# A nanobody against a Bacillaceae minor capsid protein, swap by swap

Our target was a minor capsid protein from Bacillaceae, or possibly one domain of it: MRVMDLITFIRAEVPGQYYANKLPPTGEHVLASCASVTIHPGGTYDEWTGKREPSFQILVRGEPYGDPEAEARAYQIFSALQNRRDVQVGADSLSIIRPVGSAPFYIGADDNNQPIYSMNFNTIIRGGVL

And this was the starting nanobody, numbered sequentially along its chain: QVQLQESGGGLVQPGGSLRLSCAASGDVSSILNMGWYRQSPGKQRELVATINPARGPYHVYSVKGRFTISRENAKNAWYLQMNSLKPEDTGVYYCHALSPGKPASWGQGTQVTVSS

Folding the sequences together gives this model.
């Protein structure tokens, strides 16, 4: 599963600014209010079925002291992704997207007082079955 | 499936008011998050306000104090009261609904034009 394909999928459900792997520094072209998506290869590869089970993390950043805004965006994304079944992400057919935990959670603010919320998902990618 | 229908858009002078309405039909019992997005000419669609039964209302900074999102549970409807309208509020306004396990639902959009 490619991170840019996952971003394309998420952005269609909940419009916004999304970046791969890191929350970039806020600047002329990068809003404080944005999100990052990181894919972690997870689980064992099942060579009998070709099934893959990657996980991914989304970090949601808000404006300085903008905790309600960041929380609201985090819950939008969480609501859009929880328990999705039979979805196409680029070339990959995902049978399920499952949340880890019951809600997004606050992990602190950065050096510019920009709040950050975290959420994690497990996925199952269908193998090359006939 | 959830179907969304907006109403209440139009042409208004700066400082004027409009009330947008979103009526939901179909499988409405699953809706967890309700909201309004807008798309200004030449820009991407952006969040304006959202309401969640567990979290209550949220408004983005640029509209806070001028716009108010509300819901009417008995009618499966939510509203955007827009006061003190500015030319920068011009755009197409879309209602948006999220249900766990399902694709996002969008209305067709309603035009709001603020010009002197």
């Amino acid at each position: 599963m490619r991170v840019m394909d996952l971003i394309t999928f998420i952005r269609a459900e909940v419009p916004g600014q999304y970046y791969a792997n890191k929350l970039p520094p806020t600047g002329e072209h990068v809003l404080a209010s944005c999100a990052s998506v990181t894919i972690h290869p997870g689980g064992t590869y099942d060579e009998w079925t070709g099934k893959r089970e990657p996980s991914f993390q989304i970090l949601v950043r808000g404006e300085p002291y903008g905790d309600p805004e960041a929380e609201a965006r985090a819950y939008q994304i969480f609501s859009a992704l929880q328990n999705r079944r039979d979805v196409q992400v680029g070339a990959d057919s995902l049978s399920i997207i499952r949340p880890v935990g019951s809600a997004p959670f606050y992990i602190g603010a950065d050096d510019n007082n920009q709040p950050i919320y975290s959420m994690n998902f497990n996925t199952i990618i269908r193998g090359g079955v006939l | 499936q959830v179907q969304l229908q907006e109403s209440g858009g139009g042409l208004v002078q700066p400082g004027g008011s409009l009330r947008l309405s979103c009526a939901a039909s179909g499988d409405v019992s699953s809706i967890l998050n309700m909201g309004w997005y807008r798309q200004s000419p030449g820009k991407q669609r952006e969040l304006v306000a959202t309401i969640n039964p567990a979290r209550g209302p949220y408004h983005v900074y640029s509209v806070k104090g001028r716009f108010t999102i509300s819901r009417e549970n008995a009618k499966n409807a939510w509203y955007l009261q827009m006061n003190s309208l500015k030319p920068e509020d011009t755009g197409v306004y879309y209602c948006h609904a999220l249900s766990p396990g399902k694709p996002a639902s969008w209305g067709q959009g309603t035009q709001v034009t603020v010009s002197s």

Let's begin with the site. On the target, it took in a helical stretch from P68 to A80, a patch from A12 to Q17, and Q82 through R84. The nanobody's CDR2 lay against the early part of that stretch, while CDR3 covered the later part and reached the target's E13 and R84. From the framework, Y37, L47 and W106 met the target's P15, R73 and Q76.

Every structure and outcome here came from computation, and none from measurement. At each step, a script made one or more swaps in the nanobody's best design so far, which I'll call the baseline.

## Step 1: Y58D, L98F and A104S

In CDR2, Y58 rested on the target's P68, E69 and A72. In CDR3, L98 lay against the target's Q76, S79 and A80, and A104 touched E13 and hydrogen-bonded to it through the backbone.

Swapping all three gave a design far inferior by the score, with no reliable pose, so the baseline stayed. Aspartate near the target's E69 may have been repelled, but no single swap could be blamed.

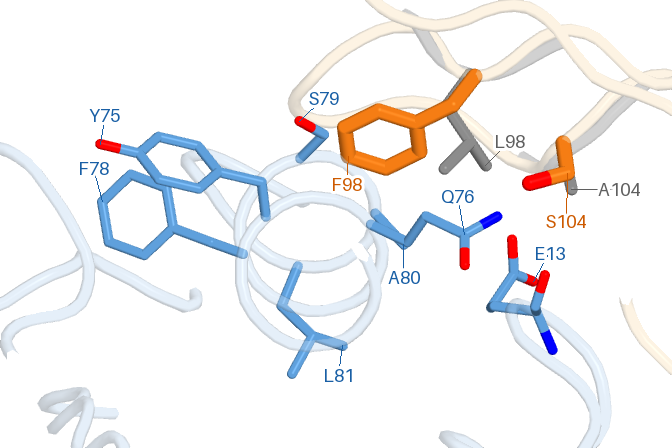
L98F and A104S are laid onto the earlier pose near the target's E13, Q76, S79 and A80, with old side chains gray, new ones orange and target residues blue. The close-ups each come from a single predicted structure, whose polar contacts are dashed; the text counts only contacts that most of the models share.

## Step 2: T50Y

T50, in CDR2, only grazed the target's A72 and Q76. With tyrosine there, the design was inferior by the score and was dropped. Its placement was uncertain; perhaps the space beside the helix was too shallow for a ring.

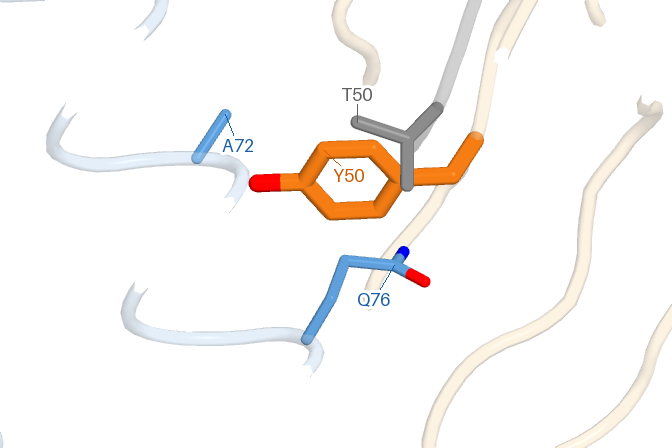
T50Y is shown with the target's A72 and Q76.

## Step 3: L32N, A54R and K102R

L32, in CDR1, brushed the target's S79 and Q82. A54, in CDR2, had no consistent partner, and K102, in CDR3, made slight contact with the target's E13, A80 and R84.

By the score, this trio was far inferior, and the starting design remained. No dependable pose emerged, and the light original contacts offered no explanation.

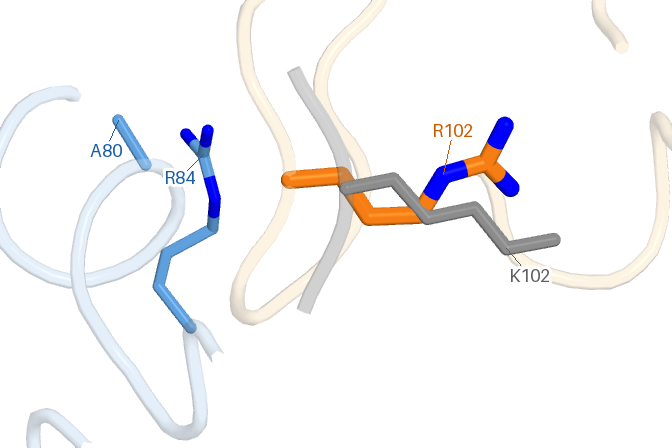
K102R is overlaid on the earlier pose beside the target's A80 and R84.

## Step 4: L98Y

Here the only swap was at the CDR3 leucine lying on the target's Q76, S79 and A80. Tyrosine proved far inferior by the score and was discarded. The complex could not be modelled confidently, possibly because a long, rigid ring fitted poorly where leucine had nestled against the helix.

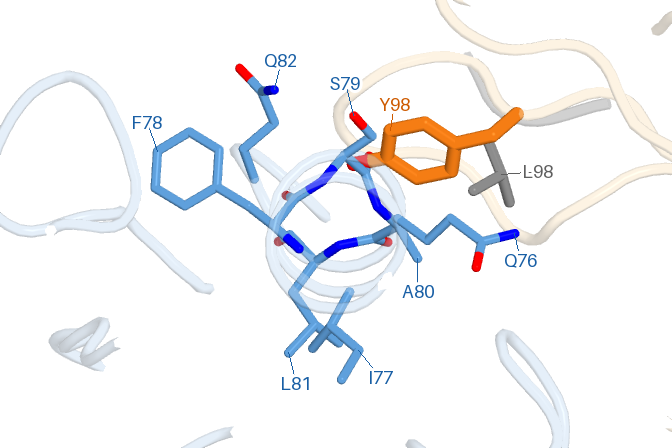
L98Y is placed on the earlier pose, next to the target's Q76 through Q82.

## Step 5: N52H

N52, in CDR2, had no lasting contact with the target. The histidine version was superior by the score and became the baseline. H52 now leaned on the target's Y75, so a likely reason was that its ring offered the tyrosine a broader surface than asparagine had.

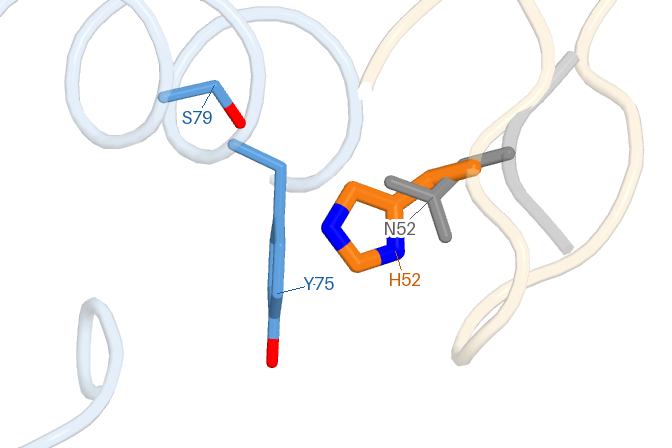
N52H appears with the target's Y75 and S79.

## Step 6: A104M

Recall that A104 sat against the target's E13, with a backbone hydrogen bond to it. Methionine made the design far inferior by the score, and it was not kept. There was no trustworthy pose to inspect. A backbone bond needs a close approach, though, and a long side chain may have prevented that.

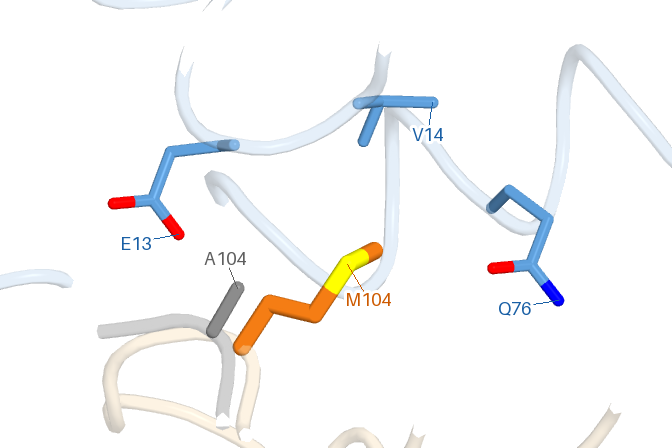
A104M is drawn with the target's E13, V14 and Q76.

## Step 7: R55D, L98F and K102R

In this baseline, R55 of CDR2 formed a salt bridge with the target's E71 and lay on Y75. L98 still covered the target's Q76, S79 and A80, while K102 skimmed E13, A80 and R84.

The combination came out far inferior by the score, without a convincing pose, and the baseline held. Reversing a charge opposite E71 could have hurt, but so could another ring at position 98, and this step could not separate them.

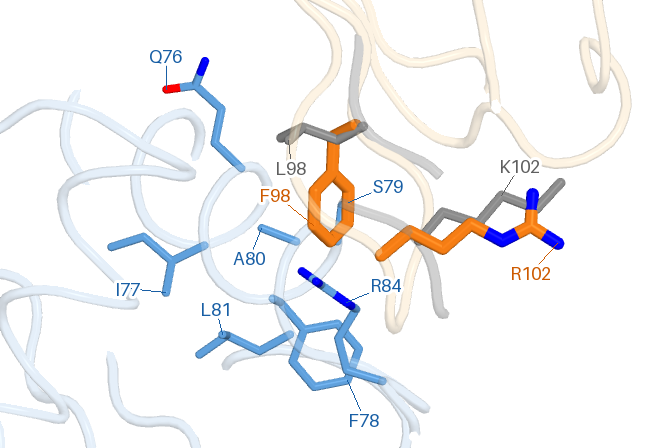
L98F and K102R are superimposed on the earlier pose near the target's Q76 through L81 and R84.

## Step 8: Y58F

Y58 rested on the target's P68, E69 and A72, and this swap removed just its hydroxyl. The score rated the result superior, making it the new baseline. F58 touched the same three residues, so the contacts did not explain the gain. Perhaps the hydroxyl had been partly shielded from water without a hydrogen bond in return.

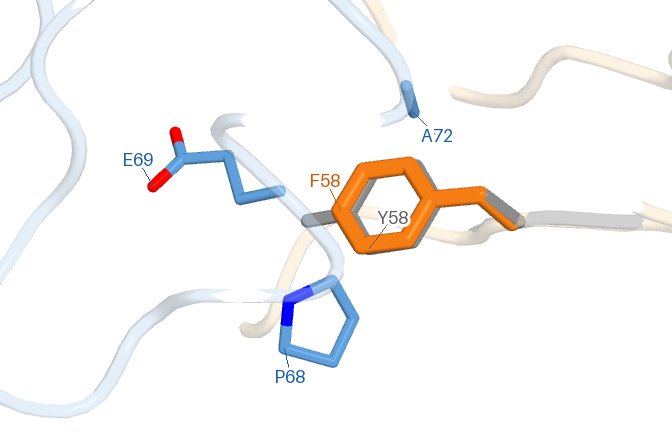
Y58F is shown against the target's P68, E69 and A72.

## Step 9: L32N

L32 was the CDR1 residue just brushing the target's S79 and Q82. On its own, asparagine was superior by the score, and it was carried forward.

N32 hydrogen-bonded to the target's S79, suggesting that a small polar group suited this polar edge. Elsewhere, R55 gained packing on the target's E71, while N33, R45 and H52 lost theirs on Q76, P15 and Y75, respectively.

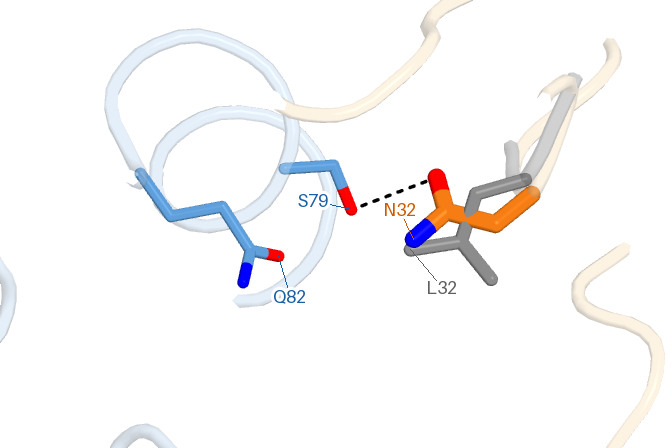
L32N appears beside the target's S79 and Q82.

## Step 10: S99L

S99, in CDR3, had only a glancing contact with the target's S79. Leucine was inferior by the score, so serine stayed. L99 made no closer contact, and although R45 returned to the target's P15, the bond from N32 to S79 disappeared. A greasy side chain with little to cover may have unsettled its neighbours.

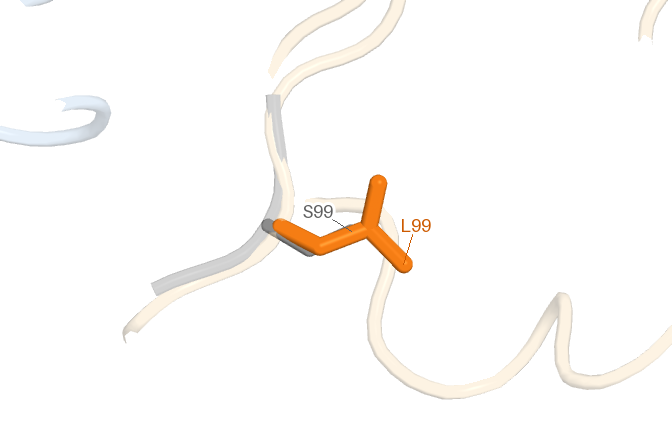
S99L is shown with no target residue near enough to draw.

## Step 11: K102R

K102 lay at the fringe of the target's E13, A80 and R84. With arginine, the design was about level by the score, and the baseline was unchanged. R102 kept the same faint contacts, while N33 settled against the target's Q76. Presumably one long, positive side chain served about as well as another.

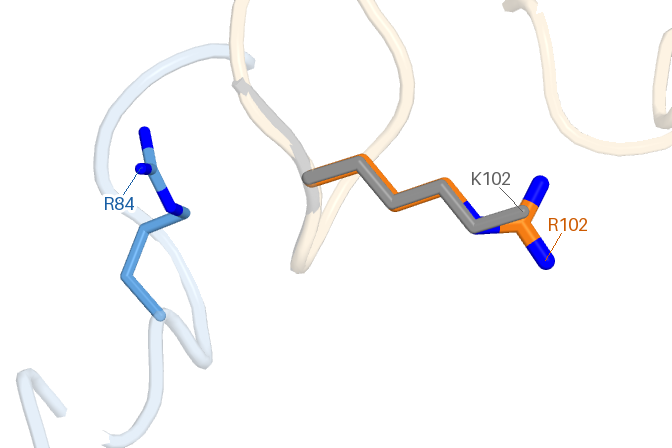
K102R is drawn next to the target's R84.

## Step 12: N33V

N33, in CDR1, lightly touched the target's Q76 and S79. The score hardly distinguished valine from asparagine, and the swap was not adopted. V33 was just as peripheral, and H52 regained the target's Y75. Apparently little depended on the amide at position 33.

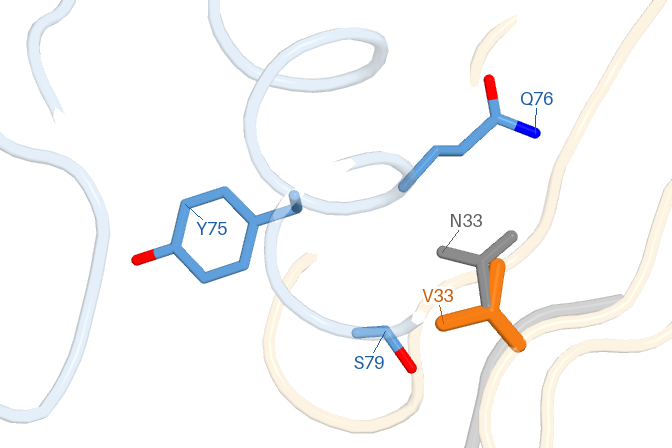
N33V is shown with the target's Y75, Q76 and S79.

## Step 13: S99E

We return to the CDR3 serine that grazed the target's S79. Glutamate left the design roughly equal by the score, so the baseline stood. E99 still only grazed S79, and R45 picked up the target's P15. The new charge probably stayed in water.

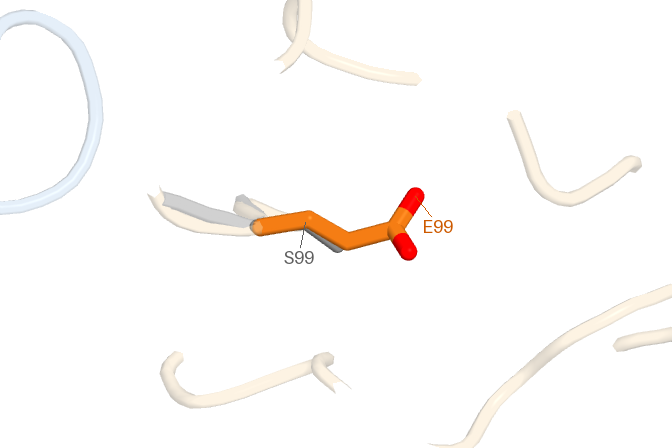
S99E appears without target residues, as none lay close enough.

## Step 14: S99N

The same serine, with its slight hold on the target's S79, now became asparagine. This was a near tie by the score, and serine was retained. N99 had no consistent target contact, while R45 again met the target's P15. Taken together, the swaps here suggested an exposed position that tolerated polar side chains better than leucine.

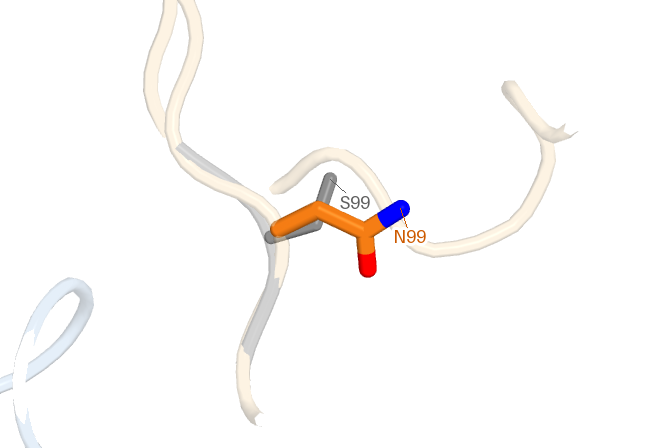
S99N is pictured with no target residue within drawing range.

## Step 15: L98F

This time phenylalanine alone replaced the leucine on the target's Q76, S79 and A80. The design was far inferior by the score and was set aside.

F98 kept all three contacts and added the target's V14. R45 reached the target's P15, V60 reached E69, and N33 took over the S79 hydrogen bond from N32. So a design could touch more and still fare worse. I'd infer that the ring forced a less favorable fit.

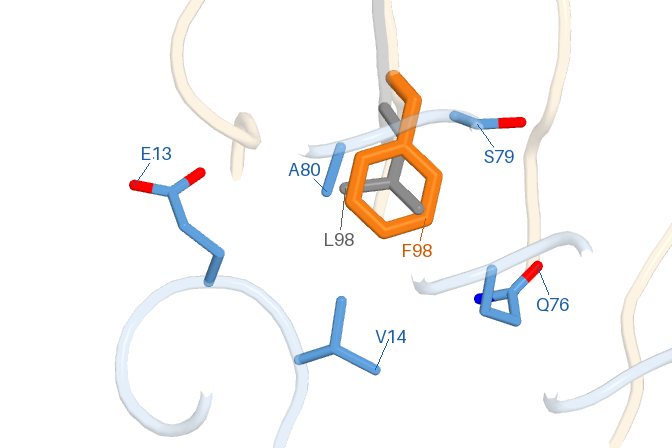
L98F is shown among the target's E13, V14, Q76, S79 and A80.

## Step 16: L98D

Next, that leucine against the target's Q76, S79 and A80 became a small acid. By the score it was far inferior, and leucine remained. No reliable pose was found. Burying a charge here would probably be costly; with the ring results, this suggested a need for both leucine's shape and its nonpolar character.

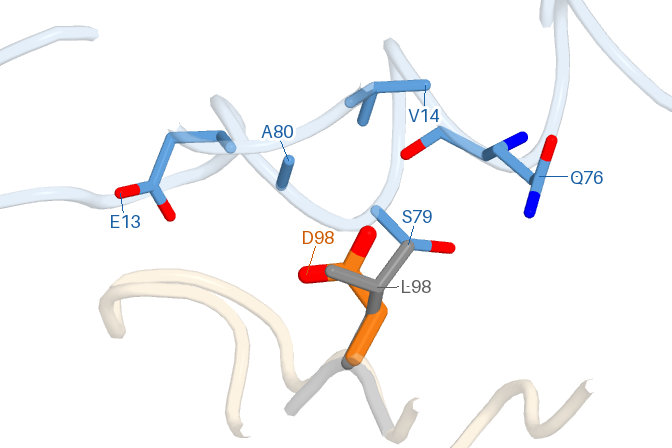
L98D is laid onto the earlier pose near the target's E13, V14, Q76, S79 and A80.

## Step 17: F58Y

F58 sat on the target's P68, E69 and A72, and this swap restored its hydroxyl. Tyrosine was inferior by the score, so phenylalanine stayed. Y58 had the same partners, and N33 gained the target's Q76. The contacts again gave no reason, but both directions of the swap favored the plain ring.

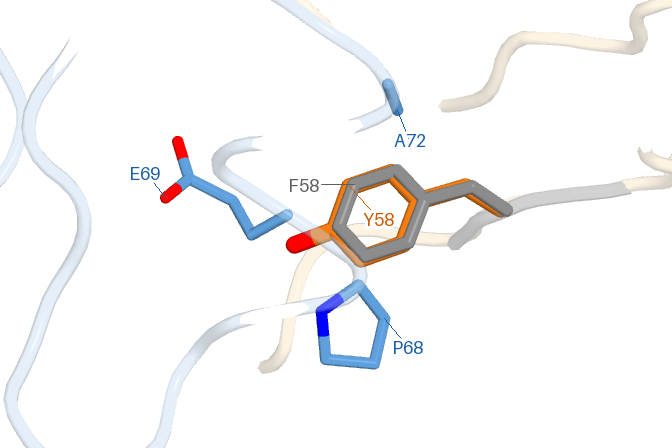
F58Y is drawn with the target's P68, E69 and A72.

## Step 18: V28I, P53L and K102R

Neither V28 in CDR1 nor P53 in CDR2 had a regular target contact, and K102 only skirted the target's E13, A80 and R84. Together, the swaps were superior by the score and became the baseline.

None of the three made a new contact. R45 and H52 regained the target's P15 and Y75, while R55 lost its packing on E71 but kept the salt bridge. Since K102R alone had changed little, the other swaps may have helped by adjusting the loops, though neither was tested separately.

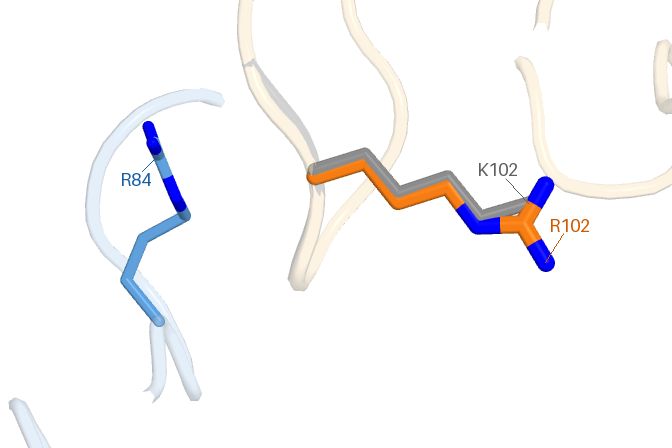
K102R appears beside the target's R84.

## The resulting design

The best design overall carried V28I, L32N, N52H, P53L, Y58F and K102R: QVQLQESGGGLVQPGGSLRLSCAASGDISSINNMGWYRQSPGKQRELVATIHLARGPFHVYSVKGRFTISRENAKNAWYLQMNSLKPEDTGVYYCHALSPGRPASWGQGTQVTVSS

It was far superior to the start by the score, and its interface was predicted with confidence. Whether it really binds remained unknown.

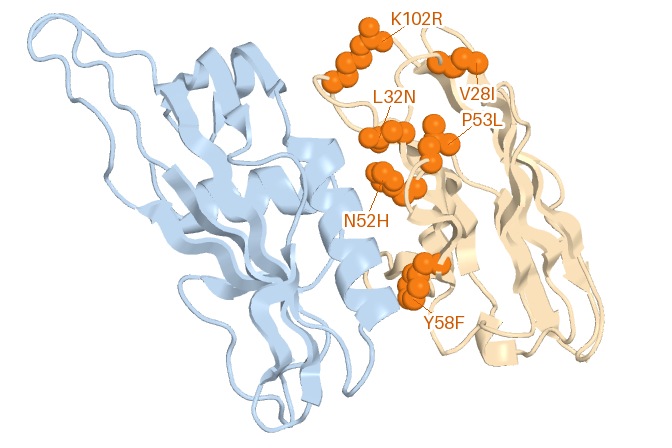
The whole final complex shows the target in pale blue and the nanobody in pale orange, with side chains that differ from the start as orange spheres.

## What this target wants

The predictions favored a close fit along the target's helix: leucine at nanobody position 98 on Q76, S79 and A80, and phenylalanine at 58 on P68, E69 and A72. They also favored histidine at 52 beside the target's Y75 and asparagine at 32 bonding to S79. R55 paired with the target's E71, though it was never swapped alone.

Around these, the nanobody's A104 and H96 held the target's E13, P100 and G101 met Q82, and P103 met R84. In the framework, Y37, R45 and W106 gathered on the target's P15, Y37 bonded to Q76, Q44 bonded to Q17, and L47 lay on R73. Of these supporting positions, only 104 was varied, and alanine fared best.

So, going by the predictions, avoid rings or an acid at 98, bulk at 50 or 104, tyrosine's hydroxyl at 58 and leucine at 99. The modelled interface left more freedom at its edges, accepting valine at 33, polar side chains at 99 and either lysine or arginine at 102.